A Minibinder on a Spore Cortex-Lytic Enzyme

The starting design is a 92-residue minibinder that lays one of its strands along a loop of its target, a spore cortex-lytic enzyme from Bacillaceae. Every statement about binding comes from a prediction, and the structures too are computed rather than measured.

Target sequence: MLKKLITLSALSATIIAGSGFHAQAAESYKVKSGDSLWTIGKTYGVSVKEMKKLNNKNNHLIFPGESIQLPDQVANEEKELLARLVHAEAKGEPYEGKVAVATVVLNRVDSDIFPDSIKEVIYETSPGGIYQFSPVGNGEIDKPANEEALKAAEEAIAFRGDGNNSLYFFNPDKTSDQWIRSREVTTKIGKHVFAQ

Starting design: MKIEDIKLNKDDVELVEVHSKEELIKVVKEVFKQIKVPEDAYTMESEGARVLAVIVDKSKVKIPISTLEKISKLLDVPIGVGDDILFVVRIR

Modelled complex:
């Protein structure tokens, strides 16, 4: 599904399927002691990279009492869904591997060749109606994520768009699919190969 | 770039790309050595998959804002300046 630009009034923005951009009135956040763009990004489901861009920051310094504009937030429901996918797909994997699985989903959302939302990416079907992520089809997606999977989803969201470009992952011991195995390997973590 | 090639006394600094946590720790220690932050004034903790949290105790050292700006550019690192200074240093 291709992303499409959404044009909004000066005070708000709406995402339409297939848009890569839209305008919405950004929420203002007053920086507290102990905050960094990283901790704010994890807490509010926003990208550090987008916060810098929206606020015209050349560096990452923030100070208590400063007002910053927050970009579009990943809704709690989508964050929880992402975490449940991570929990199901990366059970038993090292924490770095859990973050990398979440990163693949977010990279797909940001890519023109995949659906435009976390939910649409996670629930995507192939021709023939088979879910791209088996936990959706077998019901594992409905089980609650543990705290480690939630933390991994939060970390991936905070660093969204900043890092590796993996669009795929697979366990080579569990798949003989030659197309996915022929993808350019980006990294290997635990039992998973990550690729683009 | 070699760790010993890091020069914080220049007006313009080059981004240092780091590819492991071990290299990141060495880079942070070299940077803090150059700006005279004693080892007992900060802690380093692995927080995320690719993140090292460095907390500087402001009661033990003062770091000029212009120096923090240079470090932010050098390492591309989130810095929160509150009761303590929090550096969120990451592996590329």
């Amino acid at each position: 599904m291709l992303k499409k630009l959404i044009t909004l009034s000066a005070l708000s923005a709406t995402i339409i399927a297939g848009s890569g951009f839209h305008a919405q009135a950004a929420e203002s956040y007053k920086v507290k002691s102990g905050d960094s763009l990283w901790t704010i990004g994890k807490t509010y489901g926003v990208s550090v990279k987008e916060m810098k861009k929206l606020n015209n920051k050349n560096n990452h310094l923030i100070f208590p009492g400063e007002s910053i504009q927050l970009p579009d937030q990943v809704a709690n429901e989508e964050k929880e869904l992402l975490a449940r996918l991570v929990h199901a797909e990366a059970k038993g994997e090292p924490y770095e591997g859990k973050v990398a699985v979440a990163t693949v989903v977010l990279n797909r959302v940001d890519s023109d060749i995949f659906p435009d939302s976390i939910k649409e990416v996670i629930y995507e079907t192939s021709p023939g109606g088979i879910y791209q992520f088996s936990p959706v089809g077998n019901g594992e997606i409905d089980k609650p994520a543990n705290e480690e999977a939630l933390k991994a989803a939060e970390e991936a969201i905070a660093f969204r768009g900043d890092g590796n470009n993996s669009l795929y992952f697979f366990n080579p011991d569990k798949t003989s699919d030659q197309w996915i195995r022929s993808r350019e390997v980006t990294t290997k973590i635990g039992k998973h190969v990550f690729a683009q | 770039m070699k760790i010993e090639d890091i020069k914080l006394n220049k007006d313009d600094v080059e981004l240092v790309e780091v590819h492991s946590k071990e290299e990141l720790i060495k880079v942070v220690k070299e940077v803090f050595k150059q700006i005279k932050v004693p080892e007992d004034a900060y802690t380093m903790e692995s927080e995320g998959a690719r993140v090292l949290a460095v907390i500087v105790d402001k009661s033990k050292v003062k770091i000029p804002i212009s120096t923090l700006e240079k470090i932010s550019k050098l390492l591309d690192v989130p810095i929160g300046v509150g009761d303590d200074i929090l550096f969120v240093v990451r592996i590329r």

On the binder's third strand, I79 and V81 pair with the backbone of target H60 and I62, while I65 and L68 of the second helix rest on target F63 and L61. Binder V51, P78 and V88 gather around target W38, and binder A49 meets a target helix. Salt bridges join binder E47 to target K42, binder D76 to target K52, and binder R90 and R92 to target D162. Each variant is built on the running best, initially this design, and compared with it.

The substitution A49L is disfavored by the calculation. The loop alanine lies against target Y95, E96 and V99 and hydrogen bonds through its backbone to E155. With leucine, the model finds no reliable placement for the binder, which suggests that the site has room for a methyl group and little more.

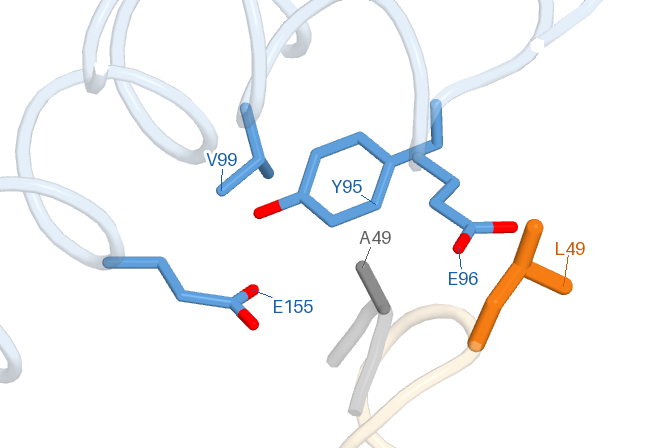
A49L laid onto the earlier pose beside target Y95, E96, V99 and E155, with the old side chain gray, the new one orange and target residues blue. Each close-up shows one of several predicted models, with close polar atoms joined by dashes; a bond that most other predictions lack is treated as absent in the text.

R92K, at the binder's C-terminus, is predicted to be neutral. Lysine keeps the salt bridge that arginine makes with target D162, so either positive side chain appears to serve.

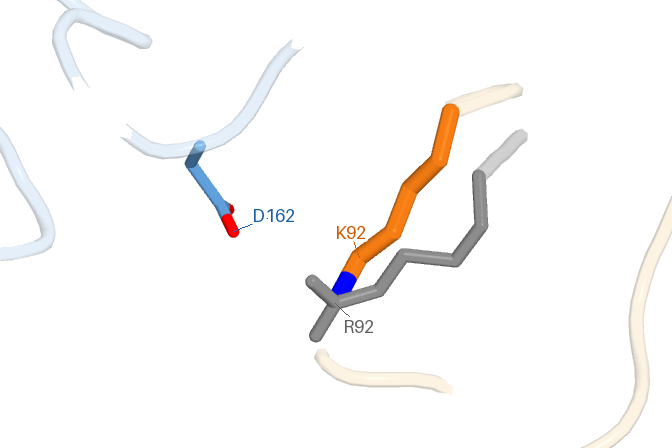
R92K beside target D162.

The variant combining I65Q and P78A comes out about level in the prediction. Glutamine rests on target F63 as isoleucine did. Alanine gives up the loop proline's contact with target W38, but stays against H60 and hydrogen bonds to it through the backbone. The binder loses its backbone bonds to target I62 and S33 while V81 gains one to G34, so the changes may offset each other.

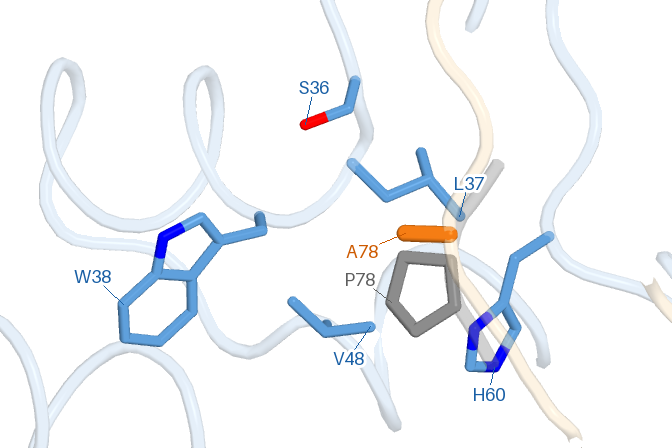
P78A among target S36, L37, W38, V48 and H60.

L68E with E69V, both in the second helix, gives a poorer predicted binder. Originally L68 covers target L61, and E69 only grazes N59 and L61. The variant has no dependable pose. Placing a carboxylate against a leucine is a plausible cost, though the valine may also contribute.

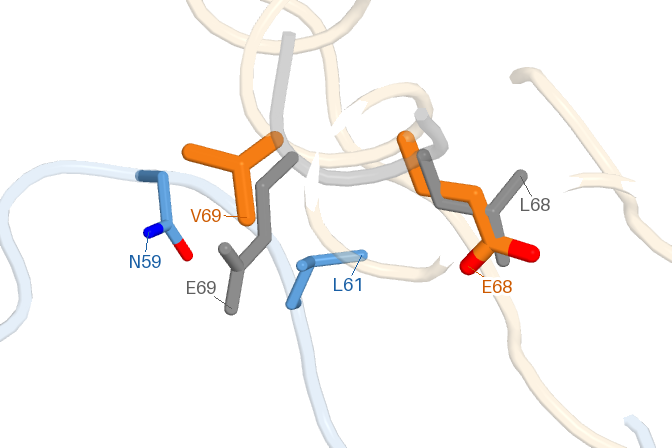
L68E and E69V near target N59 and L61.

V77L with G82A comes out behind in the prediction. These loop residues flank the pairing strand, V77 brushing target H60 and G82 brushing S33 and P64. Both substitutions add bulk, and the model can no longer dock the binder with confidence. Crowding, or the loss of glycine's backbone freedom, could be responsible.

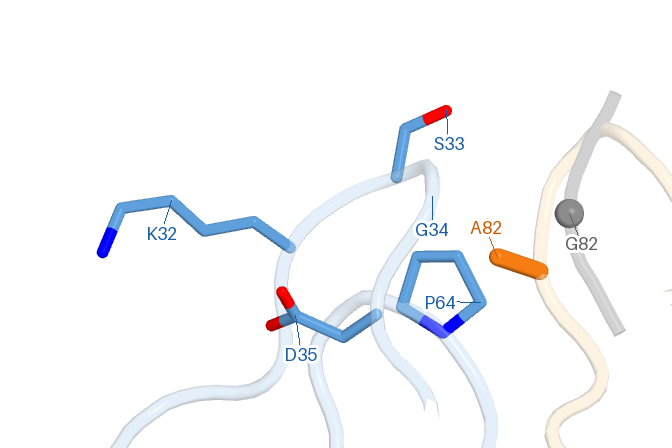
G82A near target K32, S33, G34, D35 and P64.

I79W is less likely to bind, by the model. Isoleucine bonds to the backbone of target H60 and I62 and leans its side chain on L61. No trustworthy pose emerges with tryptophan, perhaps because the indole is too large to let the two backbones meet.

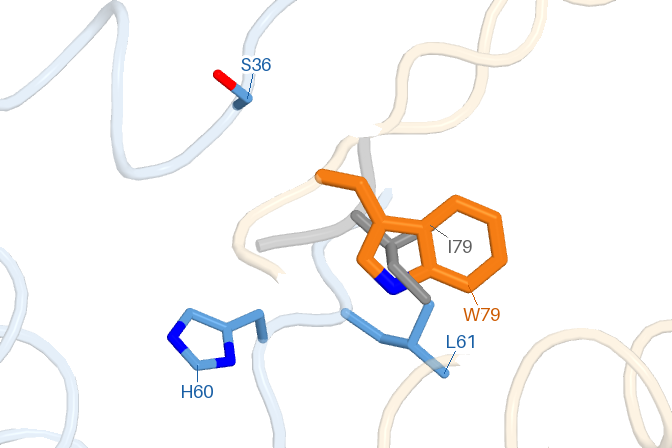
I79W near target S36, H60 and L61.

E47K, in the first strand, is predicted to be neutral. Glutamate hydrogen bonds to target W38 and forms a salt bridge with K42. Lysine does neither and instead lies against W38. Tolerance of this charge reversal suggests that the salt bridge is dispensable, or that the new packing compensates.

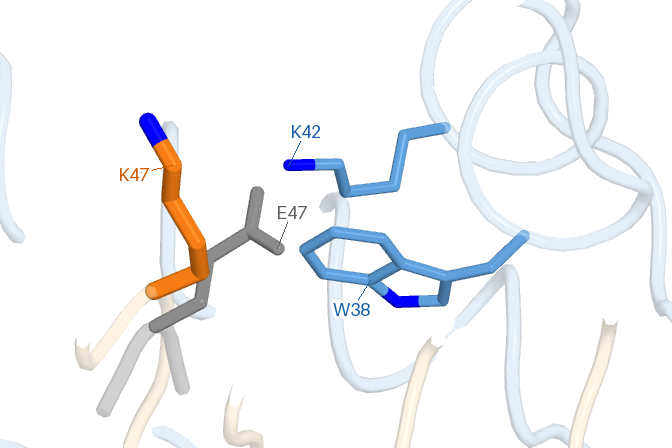
E47K beside target W38 and K42.

R50H leaves predicted binding about unchanged. The loop arginine makes only glancing contact with target E155, G163 and N164, and histidine forms a backbone hydrogen bond to E155. Little seems to depend on the arginine side chain, and the starting design remains the running best.

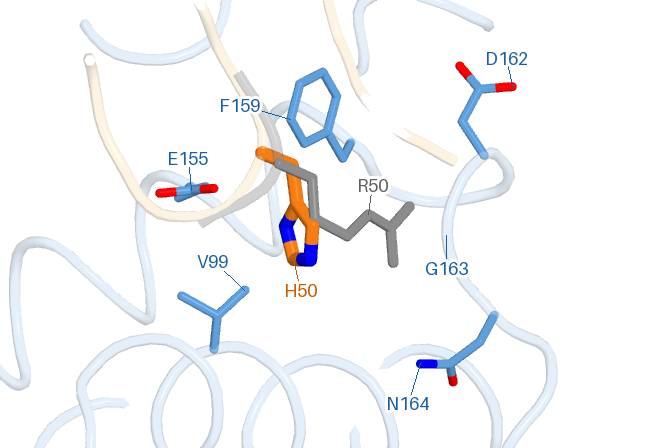
R50H near target V99, E155, F159, D162, G163 and N164.

V89P is strongly favored by the calculation and becomes the running best. Neither valine nor proline holds a steady contact with the target, and the only addition is binder D76 settling against target H60. The contacts do not explain so large a gain. Proline restricts the backbone, so it may steady the loop that presents binder V88 and R90.

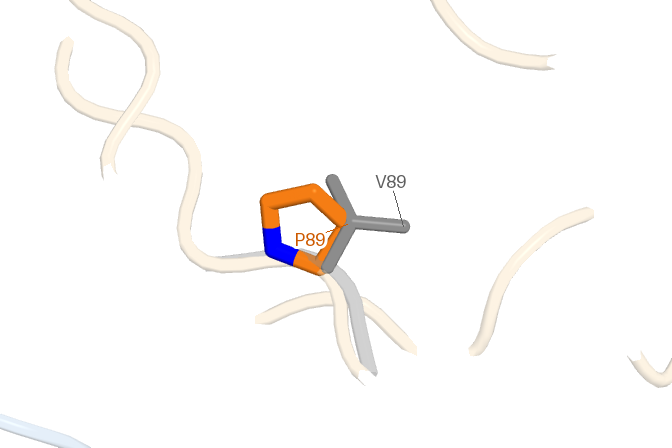
V89P, with no target residue close enough to be drawn.

A53L with F87M gives a better predicted binder, and both substitutions are carried forward. In the second strand, position 53 goes from no steady contact to a light touch on target W38. In the fourth, position 87 has no steady contact with either side chain. Binder D76 and P78 lose their packing against target H60. Adjusted packing within the binder might underlie the gain, but neither substitution can be credited alone.

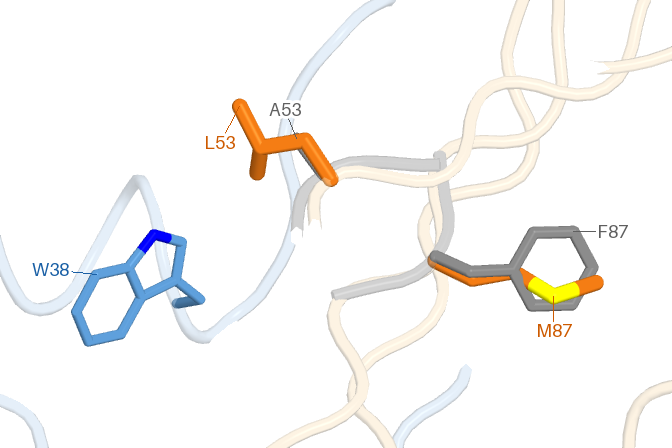
A53L and F87M, with target W38.

I79L with L86M is predicted to be deleterious. Leucine at 79 preserves the backbone bonds to target H60 and I62 and the contact with L61. In the running best, L86 of the fourth strand sits against target S36, and methionine keeps that contact while reaching T39. Nothing obvious is lost, so the contacts leave the decline unexplained.

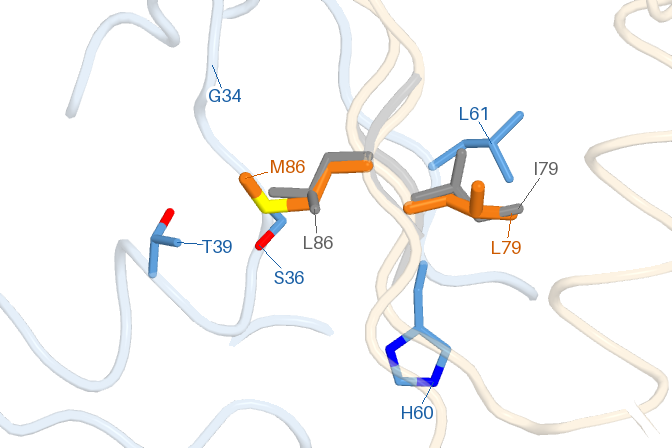
I79L and L86M near target G34, S36, T39, H60 and L61.

A49K with P78D is disfavored by the calculation. Lysine gives up all of alanine's contacts with target Y95, E96, V99 and E155, and neighboring R50 loses the backbone bond to E155 that it has in the running best. Aspartate replaces a lightly touching proline, meeting target L37 and forming a salt bridge with K52. The displaced loop at 49 is a likely cost, although the two effects cannot be separated.

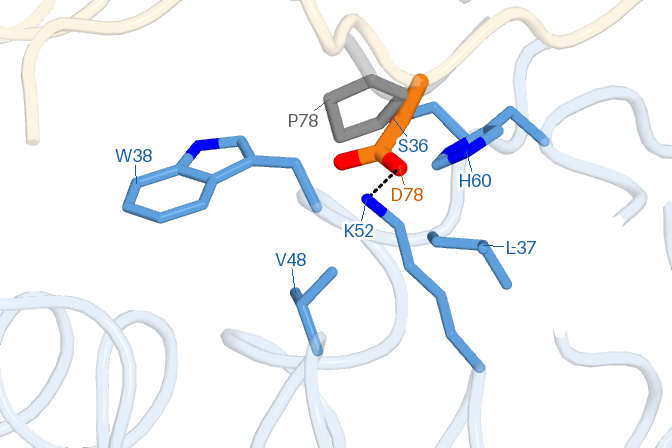
P78D among target S36, L37, W38, V48, K52 and H60.

A49M with I79V comes out far behind in the prediction. Valine retains isoleucine's strand pairing and its contact with target L61. Methionine keeps only Y95 of alanine's partners, and binder R50 again loses its bond to target E155. The visible damage is around position 49, consistent with a tight site, but the shorter valine may share the blame.

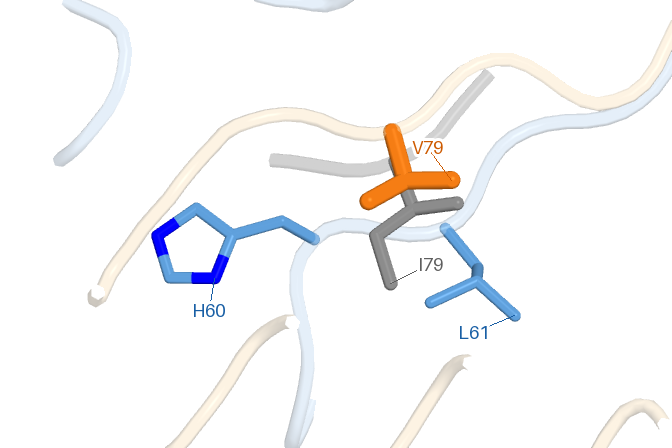
I79V beside target H60 and L61.

S72P with D76A is much less likely to bind, by the model. Serine, in the second helix, hydrogen bonds to the backbone of target H60. The loop aspartate bonds to H60 and pairs with K52, although it also lies near the like charge of target D162. Both polar side chains are removed, proline may distort the helix, and no credible pose remains.

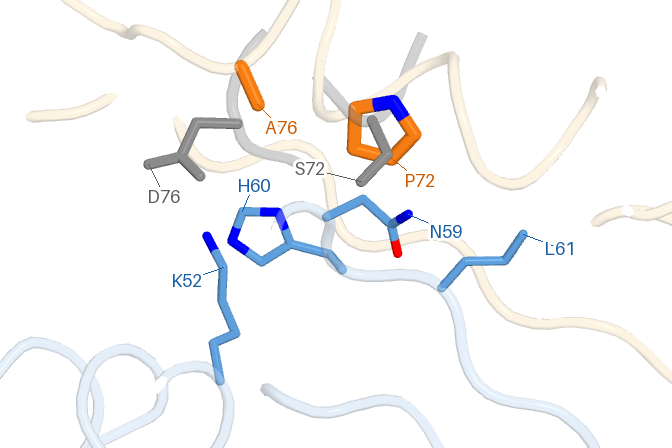
S72P and D76A near target K52, N59, H60 and L61.

A49N is a poorer predicted binder. Asparagine retains only the contact with target Y95. Binder R50 trades its backbone bond to E155 for a salt bridge and packs against Y95 and E155, while binder V51 leaves target F159 and R92 loses its salt bridge to D162. Even a modest enlargement at 49 appears to shift this side of the interface.

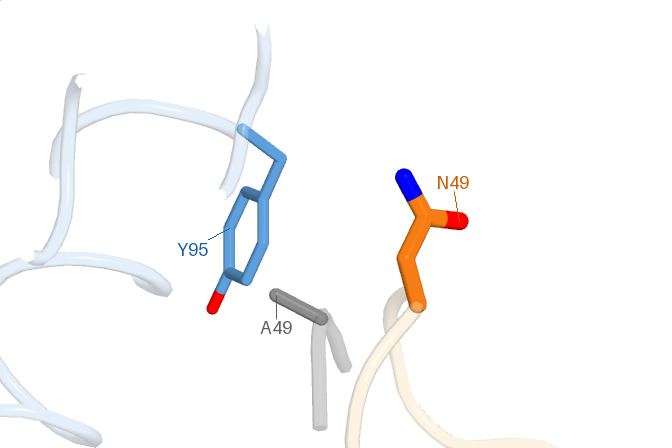
A49N beside target Y95, with the old binder laid onto the new pose.

I79N with L86I is strongly disfavored by the calculation. Asparagine still touches target L61 and pairs with I62, but the backbone bond to H60 is gone. Isoleucine at 86 contacts target G34 in place of S36. Elsewhere, binder P78 gains target L37 and R92 loses its salt bridge. A polar amide is a poor match for leucine, and branching near the backbone may be awkward at 86, so either substitution could matter.

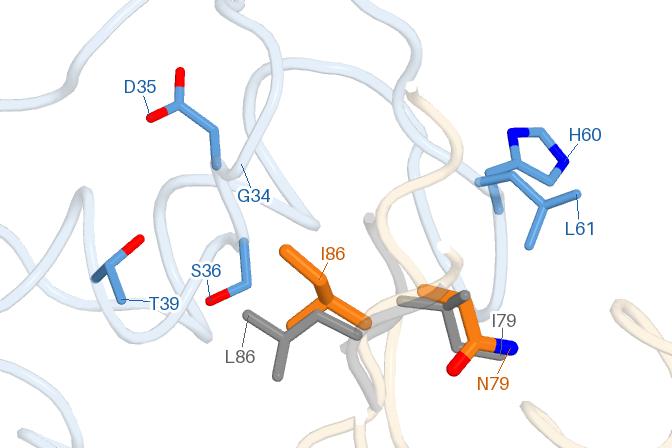
I79N and L86I near target G34, D35, S36, T39, H60 and L61.

L86T is predicted to be strongly deleterious. Threonine loses leucine's contact with target S36 and scarcely reaches G34. New contacts from binder V77 and P78 to target H60 do not make up for it. This single substitution suggests that leucine's nonpolar bulk and shape matter here, in keeping with the methionine and isoleucine variants.

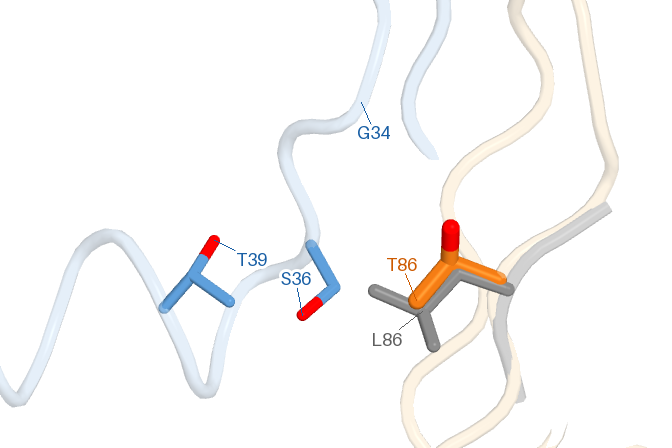
L86T near target G34, S36 and T39.

V77A comes out ahead in the prediction and becomes the running best. Where valine only skims target H60, alanine makes a backbone hydrogen bond to it. Binder R90 gains packing on target W38 and R92 on D162, while binder D76 loses both its salt bridge to K52 and its unfavorable closeness to D162. A smaller side chain may let the loop settle closer, which also fits the decline of the variant containing V77L.

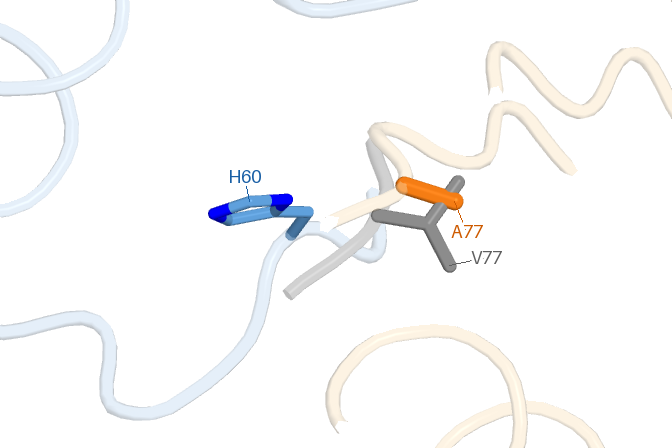
V77A beside target H60.

The best design overall carries A53L, V77A, F87M and V89P. It is a far better predicted binder than the starting design, and its interface is modelled with confidence.

Final design: MKIEDIKLNKDDVELVEVHSKEELIKVVKEVFKQIKVPEDAYTMESEGARVLLVIVDKSKVKIPISTLEKISKLLDAPIGVGDDILMVPRIR

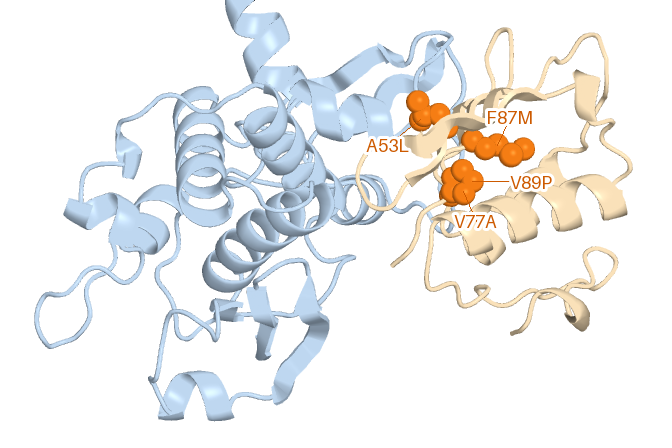
The final complex, with the target pale blue, the binder pale orange and the side chains that differ from the start as orange spheres.

The predictions favor a binder that pairs its backbone with target H60 and I62 through I79 and V81, and surrounds target W38 with the nonpolar V51, P78 and V88. They favor alanine at binder 49 against target Y95, E96 and V99, alanine at 77 beside target H60, isoleucine at 79 on target L61, and leucine at 86 on target S36. Positive side chains at binder 90 and 92 complement target D162. Away from direct contact, proline at 89 is favored, as is the combination of L53 and M87.

Binder positions 47 and 50 tolerate the changes tried, and 92 accepts lysine. The predictions argue against larger side chains at 49, tryptophan at 79 and threonine at 86. On the weaker evidence of paired substitutions, they also discourage other replacements at 79 and 86, added bulk at 77 and 82, an acidic residue at 68, and replacing S72 and D76 together.